# Side-chain variants of a minibinder against a DUF3253 domain-containing protein

The site on the target, a DUF3253 domain-containing protein from leotiomyceta, posed a problem of both charge and shape. Flexible, positively charged arginines lay among prolines, glycines, a tryptophan and a methionine, so a binder had to accommodate charged groups, nonpolar surface and loop backbone close together.

Target sequence: MPTPQNPLHTHLIRLLDARAYPKTICPSEVARALSASELQALDASEWRDVMPAIREAVWEMRDRGEVEIMQRGEVLGSEVGLEDVRGPIRVRLVRGNES

The starting design was a helical minibinder of 92 residues: LKKEIRKFANMVKKEMKKYAKSQAKAAGKNIQEYITIAEEFEHLVDNAVEALLKKYEGKVSKKVLAKFKKALEKITIKAVEELIKVLKKLAQ

Computed backbone of the complex, before any changes:
Amino acid sequence: MPTPQNPLHTHLIRLLDARAYPKTICPSEVARALSASELQALDASEWRDVMPAIREAVWEMRDRGEVEIMQRGEVLGSEVGLEDVRGPIRVRLVRGNES
Amino acid sequence: LKKEIRKFANMVKKEMKKYAKSQAKAAGKNIQEYITIAEEFEHLVDNAVEALLKKYEGKVSKKVLAKFKKALEKITIKAVEELIKVLKKLAQ
């Protein structure tokens, strides 16, 4: 099967690029941007079903140095993994990555 | 502004409890689902915080506005943490 463009990654990048530093996005903004056909392509019944995949994509971007992940207004340390998260997160591009 | 802070705290607590009940079925038993619901609520409350800050922008000093903002944000964080606890309890 060909490797199709992942629509959630497309929306994630678009929203991150559109949000001016130091403002953040929340992961649900990405999920809510998916169309019905995009959800069906991801085998999702509704936008909430794709939240784990979005969070995984965000952590991959952080590991590549592309975004920083925040909780309670603080940037999470690099030692914090996705499995350690117990509350809401916010995401923004690393300063200078947007120029 | 102490009166506004108390009004905001009471309103957020009331709205958090209502939101938890409306979302409890959707949450299932997965922490990721609780986090999603809490993120949505936090976004709604942050919009209310911004509206309140705009109401007093230019009417109080920047120092007073910054203290007001910090107080509202502290209330928001507390309510969001409580929301997750309430969701876990309702989902069991």
């Amino acid at each position: 099967m060909p490797t199709p463009q992942n629509p959630l990654h497309t929306h994630l990048i678009r929203l991150l690029d559109a949000r001016a530093y130091p403002k953040t996005i929340c992961p649900s903004e990405v999920a809510r941007a998916l169309s019905a056909s995009e959800l069906q392509a991801l085998d999702a019944s509704e936008w909430r079903d794709v939240m784990p995949a979005i969070r995984e994509a965000v952590w991959e971007m952080r590991d590549r140095g592309e975004v920083e992940i925040m909780q309670r207004g603080e940037v999470l340390g690099s030692e914090v993994g996705l499995e350690d998260v117990r509350g809401p997160i916010r995401v923004r591009l690393v300063r200078g990555n947007e120029s | 502004l102490k009166k506004e802070i108390r009004k905001f705290a009471n309103m957020v607590k009331k709205e958090m409890k209502k939101y938890a009940k409306s979302q409890a079925k959707a949450a299932g038993k997965n922490i990721q689902e609780y986090i999603t619901i809490a993120e949505e609520f936090e976004h709604l409350v942050d919009n209310a915080v911004e509206a309140l800050l705009k109401k007093y922008e230019g009417k109080v000093s920047k120092k007073v506005l910054a203290k007001f903002k910090k107080a509202l944000e502290k209330i928001t964080i507390k309510a969001v943490e409580e929301l997750i606890k309430v969701l876990k309890k309702l989902a069991q």

All structures and effects on binding described here came from computation rather than experiment. Each candidate was made from the current lead, initially the starting design, and compared with it. Every swap was in the binder.

## 1. Ile35 to His

Ile35, on binder helix 2, rested against target Arg55, Val85, Arg86 and Gly87. Were the binder to take on His here, the predicted result would be a loss of binding. No reliable pose emerged, and the swap was dropped. The more polar imidazole may have suited this surface poorly.

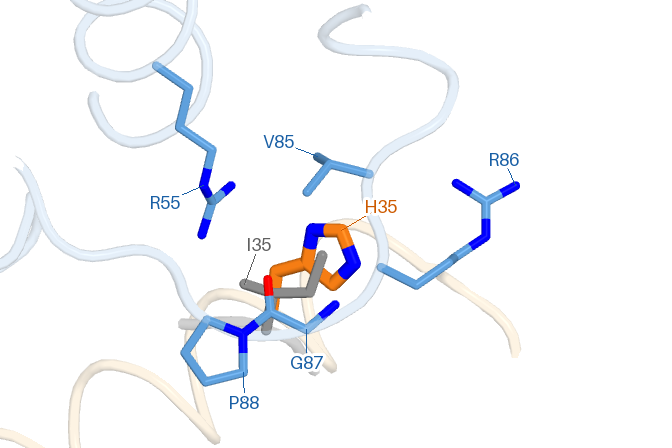
Ile35 to His, with the old side chain gray, the new one orange, and target Arg55, Val85, Arg86, Gly87 and Pro88 blue. Here and below, any dashes link polar atoms that lie close in one sampled model; the discussion ignores those that don't recur across predictions.

## 2. Glu81 to Asp

Glu81, on binder helix 3, lay against target Arg72 and formed a salt bridge with it. Within the binder, the change to Asp did not appreciably alter predicted affinity, and the current lead stood. Asp81 lost the packing but kept the salt bridge, suggesting that the extra methylene mattered little.

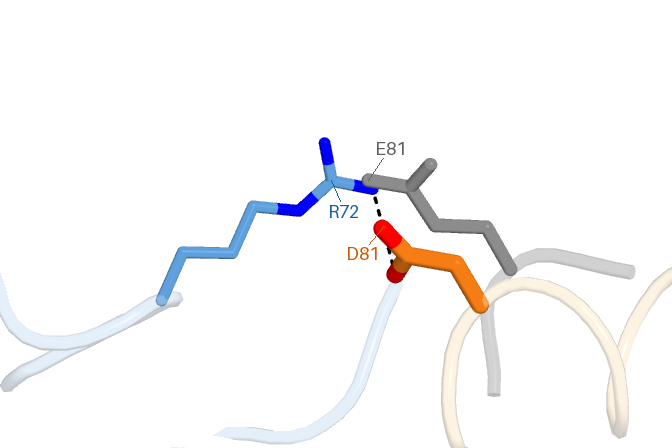
Glu81 to Asp beside target Arg72.

## 3. Glu81 to Gln

This candidate replaced the same partner of target Arg72 with a neutral amide. Taken on its own, Glu81 to Gln appeared binding-neutral in the prediction and was not adopted. Gln81 only grazed the arginine, so the salt bridge probably contributed little net stability.

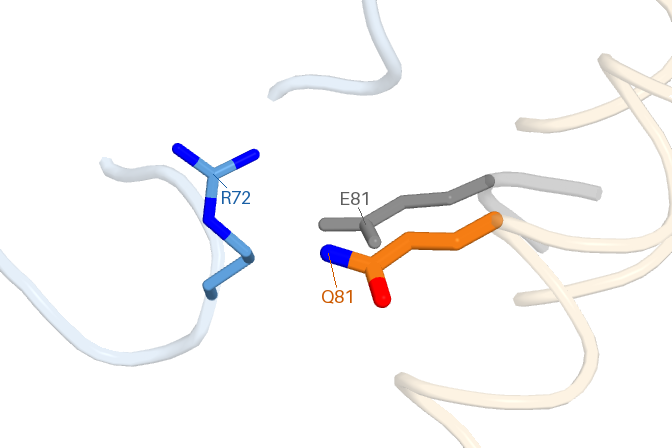
Glu81 to Gln beside target Arg72.

## 4. Glu39 to Asp

Glu39, on binder helix 2, contacted target Pro27 and Pro88, paired with Arg55 and hydrogen-bonded to the backbone of Ile89. The binder was modified through a swap to Asp, and its predicted affinity fell sharply. The candidate could not be placed with confidence and was discarded. Because the charge was conserved, shorter reach was the likely cause.

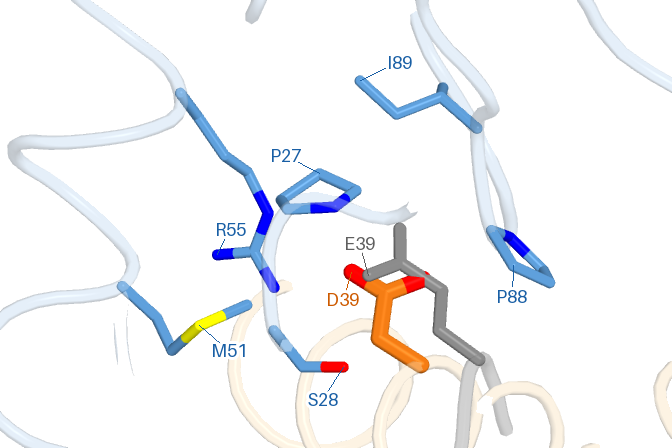
Glu39 to Asp among target Pro27, Ser28, Met51, Arg55, Pro88 and Ile89.

## 5. Glu39 to Leu

Leu removed the carboxylate with which Glu39 engaged target Arg55 and Ile89. Were the binder to carry this swap, a large loss of binding would be expected. No dependable pose was found, and Glu39 stayed. Nonpolar bulk near the target prolines apparently could not replace the polar bonds.

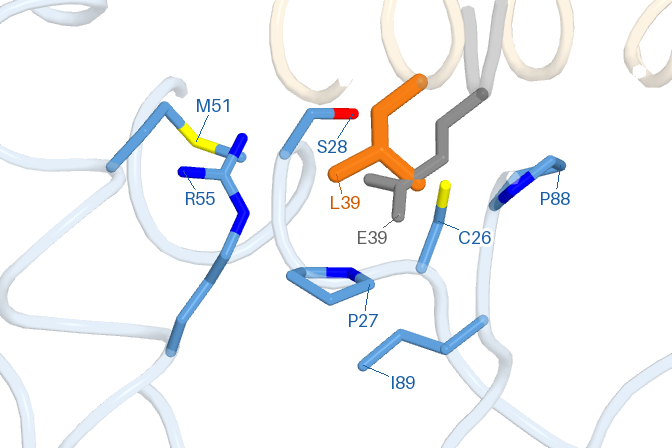
Glu39 to Leu near target Pro27, Arg55, Pro88 and Ile89.

## 6. Gln32 to Asp and Ile77 to Tyr

Gln32, on binder helix 2, hydrogen-bonded to target Arg55, while Ile77, on helix 3, leaned on target Arg72. Within the binder, the paired changes to Asp and Tyr increased predicted affinity, and this candidate became the current lead.

Asp32 made a salt bridge and a backbone hydrogen bond with target Arg55, and Tyr77 maintained the contact with target Arg72. Binder His43 gained a hydrogen bond to target Arg90, which lost its salt bridges to binder Glu42 and Asp46, and binder Glu50 paired with target Lys23. Both the added charge pairing and a broad ring against arginine could have helped, but their contributions were not separated.

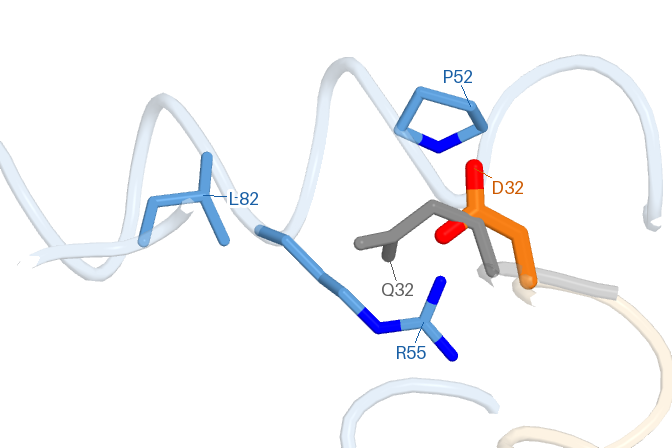
Gln32 to Asp near target Pro52, Arg55 and Leu82.

## 7. Thr36 to Asp

Thr36, on binder helix 2, nestled against target Trp47 and Met51 and hydrogen-bonded to Arg55. Taken alone, the swap to Asp appeared to disfavor modelled binding strongly. The candidate lacked a reliable pose and was rejected. Stripping water from a carboxylate beside nonpolar side chains probably cost more than the nearby arginine could repay.

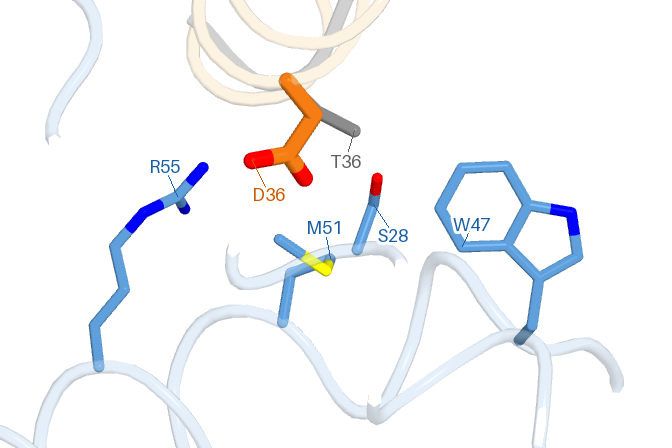
Thr36 to Asp, overlaid on the earlier design's pose, with target Ser28, Trp47, Met51 and Arg55.

## 8. Glu39 to Asp in the Asp32, Tyr77 background

In the current lead, Glu39 still touched target Pro27, Pro88, Arg55 and the Ile89 backbone. It was again shortened to Asp, and computed affinity fell, so Glu was retained.

This time a pose was obtained, in which Asp39 contacted target Cys26, hydrogen-bonded to Ser28 and paired with Arg90. Binder Glu42 engaged target Arg90 in place of binder His43, and binder Glu40 lost its hold on target Ser28. The new partners seemingly did not compensate for those the longer side chain had reached.

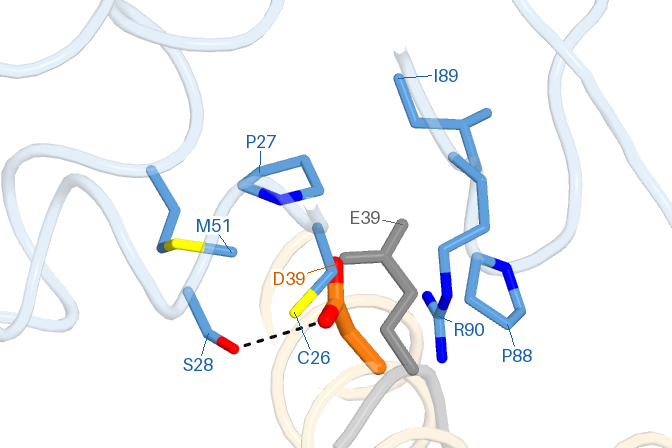
Glu39 to Asp among target Cys26, Pro27, Ser28, Pro88, Ile89 and Arg90.

## 9. Ile35 to Tyr

Ile35 now lay against target Arg55, Arg86 and Gly87. Were the binder to take on Tyr here, the predicted result would be improved binding, and the swap was carried forward. Tyr35 covered target Arg86 and Gly87 but left Arg55, while binder Asp46 regained its salt bridge to target Arg90. A broad, flat ring may have fitted this loop well, in a way the smaller, more polar His ring had not.

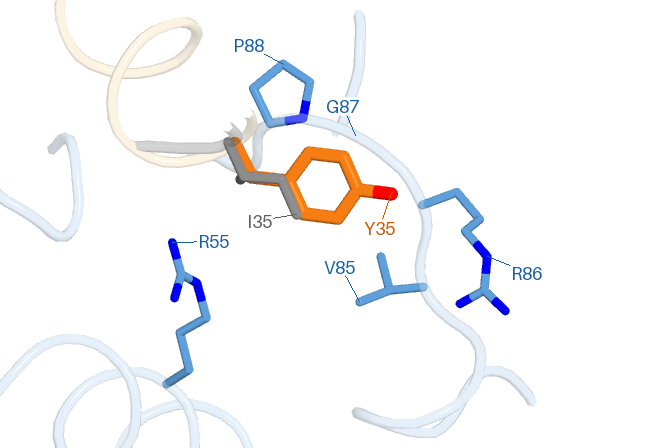
Ile35 to Tyr with target Arg55, Val85, Arg86, Gly87 and Pro88.

## 10. Val80 to Ser

Val80, on binder helix 3, made only glancing contact with target Pro88. Within the binder, the change to Ser increased computed affinity, and the candidate became the current lead.

Ser80 touched the proline just as lightly, so its own contacts did not explain the gain. However, binder Glu42 now rested on target Pro88 and paired with Arg90, and binder Tyr77 reached target Gly73. The smaller side chain may have let its neighbors settle closer.

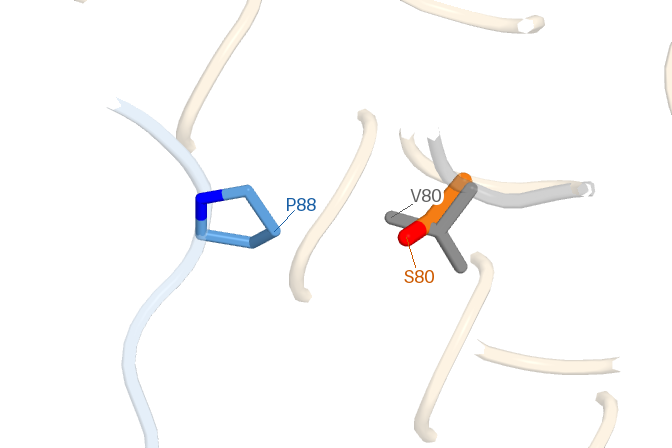
Val80 to Ser beside target Pro88.

## 11. Ala38 to Glu and Glu39 to Met

Ala38, on binder helix 2, sat against target Pro88, while Glu39 now contacted target Pro27, Pro88 and Ile89 and kept its hydrogen bond to the backbone. Taken together, the swaps to Glu and Met appeared to disfavor predicted binding heavily. No trustworthy pose resulted, and neither was kept. Crowding at the proline, loss of the hydrogen bond, or both could have been responsible.

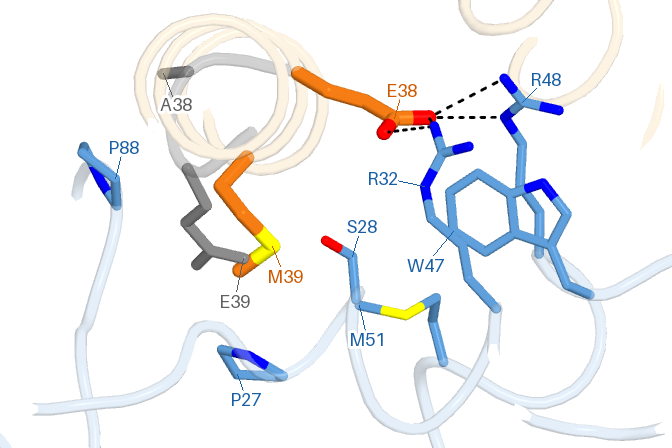
Ala38 to Glu and Glu39 to Met near target Pro27, Ser28, Trp47, Met51 and Pro88.

## 12. Tyr77 to Glu

Tyr77 lay across target Arg72 and Gly73. The binder was modified through a swap to Glu, and its expected affinity dropped steeply. With no credible pose for the candidate, the cause was uncertain, but this position seemed to need the packing surface of Tyr or Ile more than a charge opposite to arginine. Tyr77 remained.

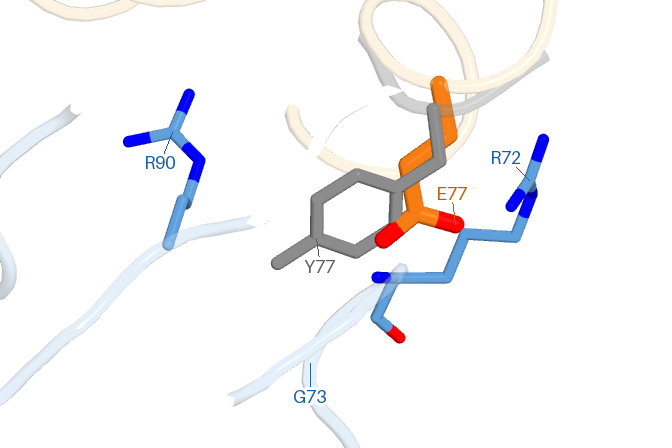
Tyr77 to Glu with target Arg72, Gly73 and Arg90.

## 13. Lys85 to Asp

Lys85, on binder helix 3, had no persistent contact with the target. Were the binder to take on Asp here, essentially no change in binding would be predicted, and the current lead stood. Asp85 also found no regular partner, suggesting that extra negative charge away from the interface offered little.

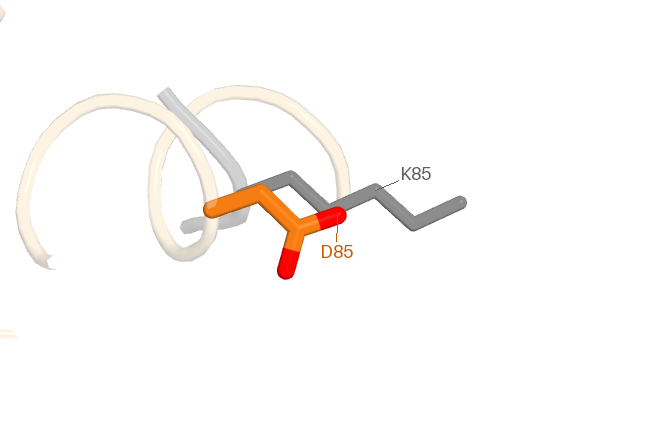
Lys85 to Asp, with no target residue near enough to be drawn.

## 14. Tyr35 to Ile and Val45 to Ala

On binder helix 2, Tyr35 covered target Arg86 and Gly87, whereas Val45 made no lasting target contact. Within the binder, the changes to Ile and Ala greatly decreased predicted affinity and were discarded.

Ile35 touched target Arg55, Val85, Arg86 and Gly87, but salt bridges from binder Glu33 to target Arg48 and binder Glu50 to target Lys23 disappeared, as did the packing of binder Glu39 against target Ile89. Undoing the swap of candidate 9 probably explained part of the loss, and Ala45 may also have loosened the binder's own fold.

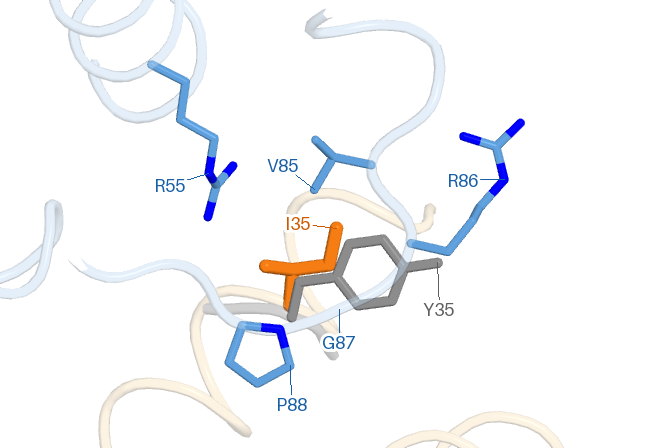
Tyr35 to Ile with target Arg55, Val85, Arg86, Gly87 and Pro88.

## 15. Glu42 to Tyr

Glu42, on binder helix 2, rested on target Pro88 and formed a salt bridge with Arg90. Taken on its own, the swap to Tyr appeared to disfavor computed binding strongly and was not kept. Tyr42 lay against target Arg90, binder His43 met target Glu29, and binder Tyr77 lost target Gly73. Here a ring apparently could not substitute for the charge pair and proline contact.

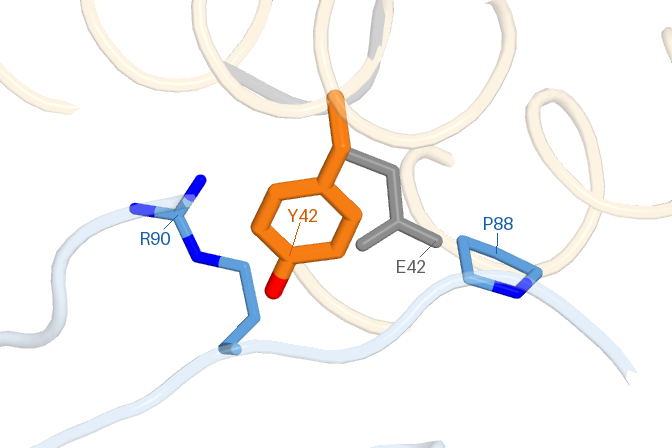
Glu42 to Tyr beside target Pro88 and Arg90.

## 16. Gln23 to Glu and Glu39 to Tyr

Gln23, on binder helix 1, hydrogen-bonded to target Arg48, and Glu39 sat among target Pro27, Pro88 and Ile89. It was through swaps to Glu and Tyr that the binder was modified, and its predicted affinity fell far. The candidate had no well-defined pose and was set aside. Earlier results made Tyr39 the likelier cause, although Glu23 was never tested alone.

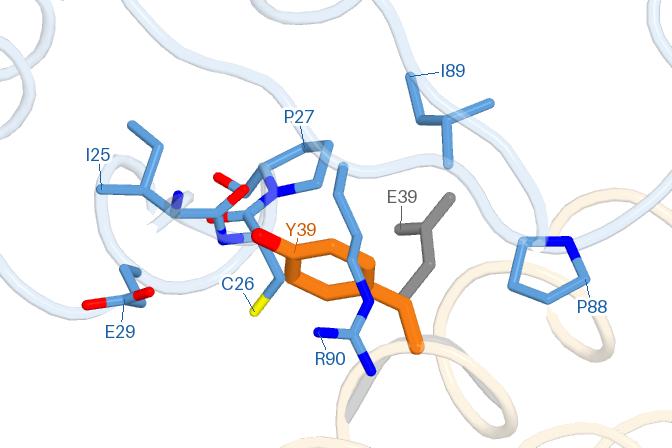
Glu39 to Tyr, overlaid on the earlier design's pose, near target Cys26, Pro27, Pro88, Ile89 and Arg90.

## 17. Glu39 to Trp

This candidate put an indole where Glu39 had bonded to the backbone of target Ile89. Were the binder to take on Trp, the modelled result would be a severe loss of binding. No reliable placement was found, and the current lead stood. The indole could not accept that hydrogen bond and was probably too bulky.

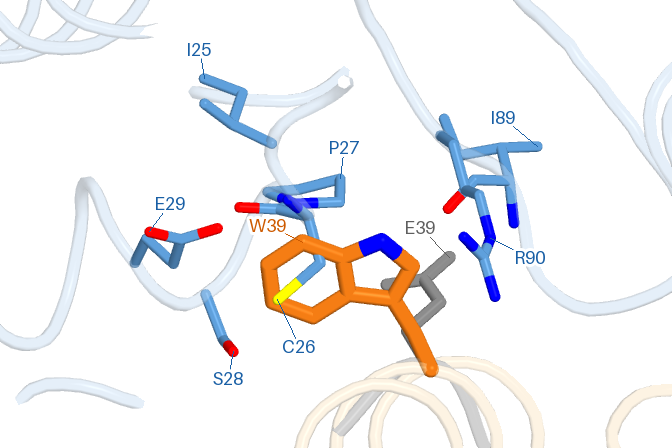
Glu39 to Trp, overlaid on the earlier design's pose, near target Cys26, Pro27, Ser28, Ile89 and Arg90.

## 18. Glu40 to Lys and Tyr77 to Gly

Glu40, on binder helix 2, touched and hydrogen-bonded to target Ser28 and paired with Arg32, while Tyr77 covered target Arg72 and Gly73. Within the binder, the changes to Lys and Gly sharply decreased predicted affinity. The candidate gave no dependable pose and was rejected. Repulsion from target Arg32 and loss of the ring's packing were both plausible causes.

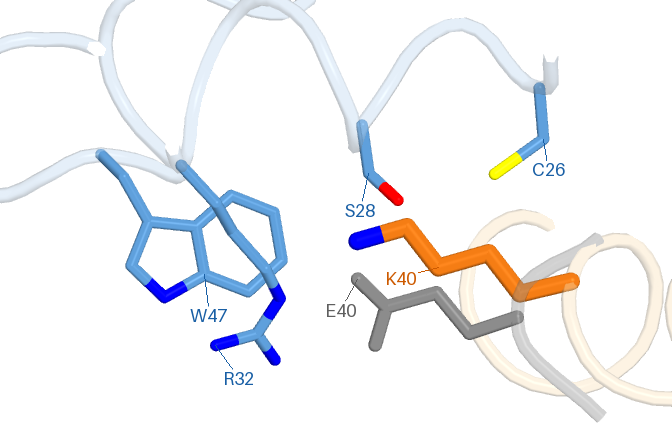
Glu40 to Lys, overlaid on the earlier design's pose, with target Cys26, Ser28, Arg32 and Trp47.

## The final design and the target's preferences

Candidate 10 ranked highest, with predicted binding far better than that of the starting design and a confidently modelled interface. It carried Gln32 to Asp, Ile35 to Tyr, Ile77 to Tyr and Val80 to Ser.

Final sequence: LKKEIRKFANMVKKEMKKYAKSQAKAAGKNIDEYYTIAEEFEHLVDNAVEALLKKYEGKVSKKVLAKFKKALEKITYKASEELIKVLKKLAQ

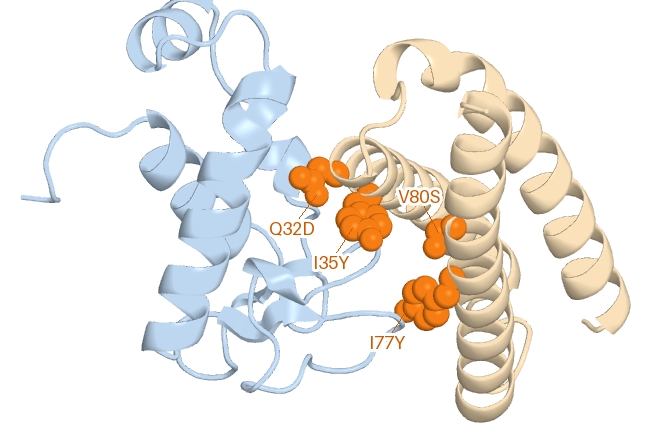
The final complex, with the target pale blue, the binder pale orange, and side chains that differ from the start shown as orange spheres.

The predictions favored an interface carried by binder helix 2. Position 39 called for Glu, whose length and carboxylate reached the backbone of target Ile89. Thr36 suited target Trp47 and Met51, and Glu42 suited target Pro88 and Arg90. Binder Glu33, Glu40, Asp46 and Glu50 paired with target Arg48, Arg32, Arg90 and Lys23, respectively, and binder Asp32 kept a backbone hydrogen bond to target Arg55, although none of these five was varied alone. Against the target's arginine and glycine loop segments, the predictions favored packing side chains, with Tyr at binder positions 35 and 77 in the best design, and they preferred Ser to Val at position 80.

Changes to avoid in the binder, by these predictions, were any tested replacement of Glu39, an acid at position 36 or 77, His at 35 and Tyr at 42, whereas the swaps at 81 and 85 made little difference. Despite the target's many arginines, negative charge was favored only where its reach and surroundings fitted.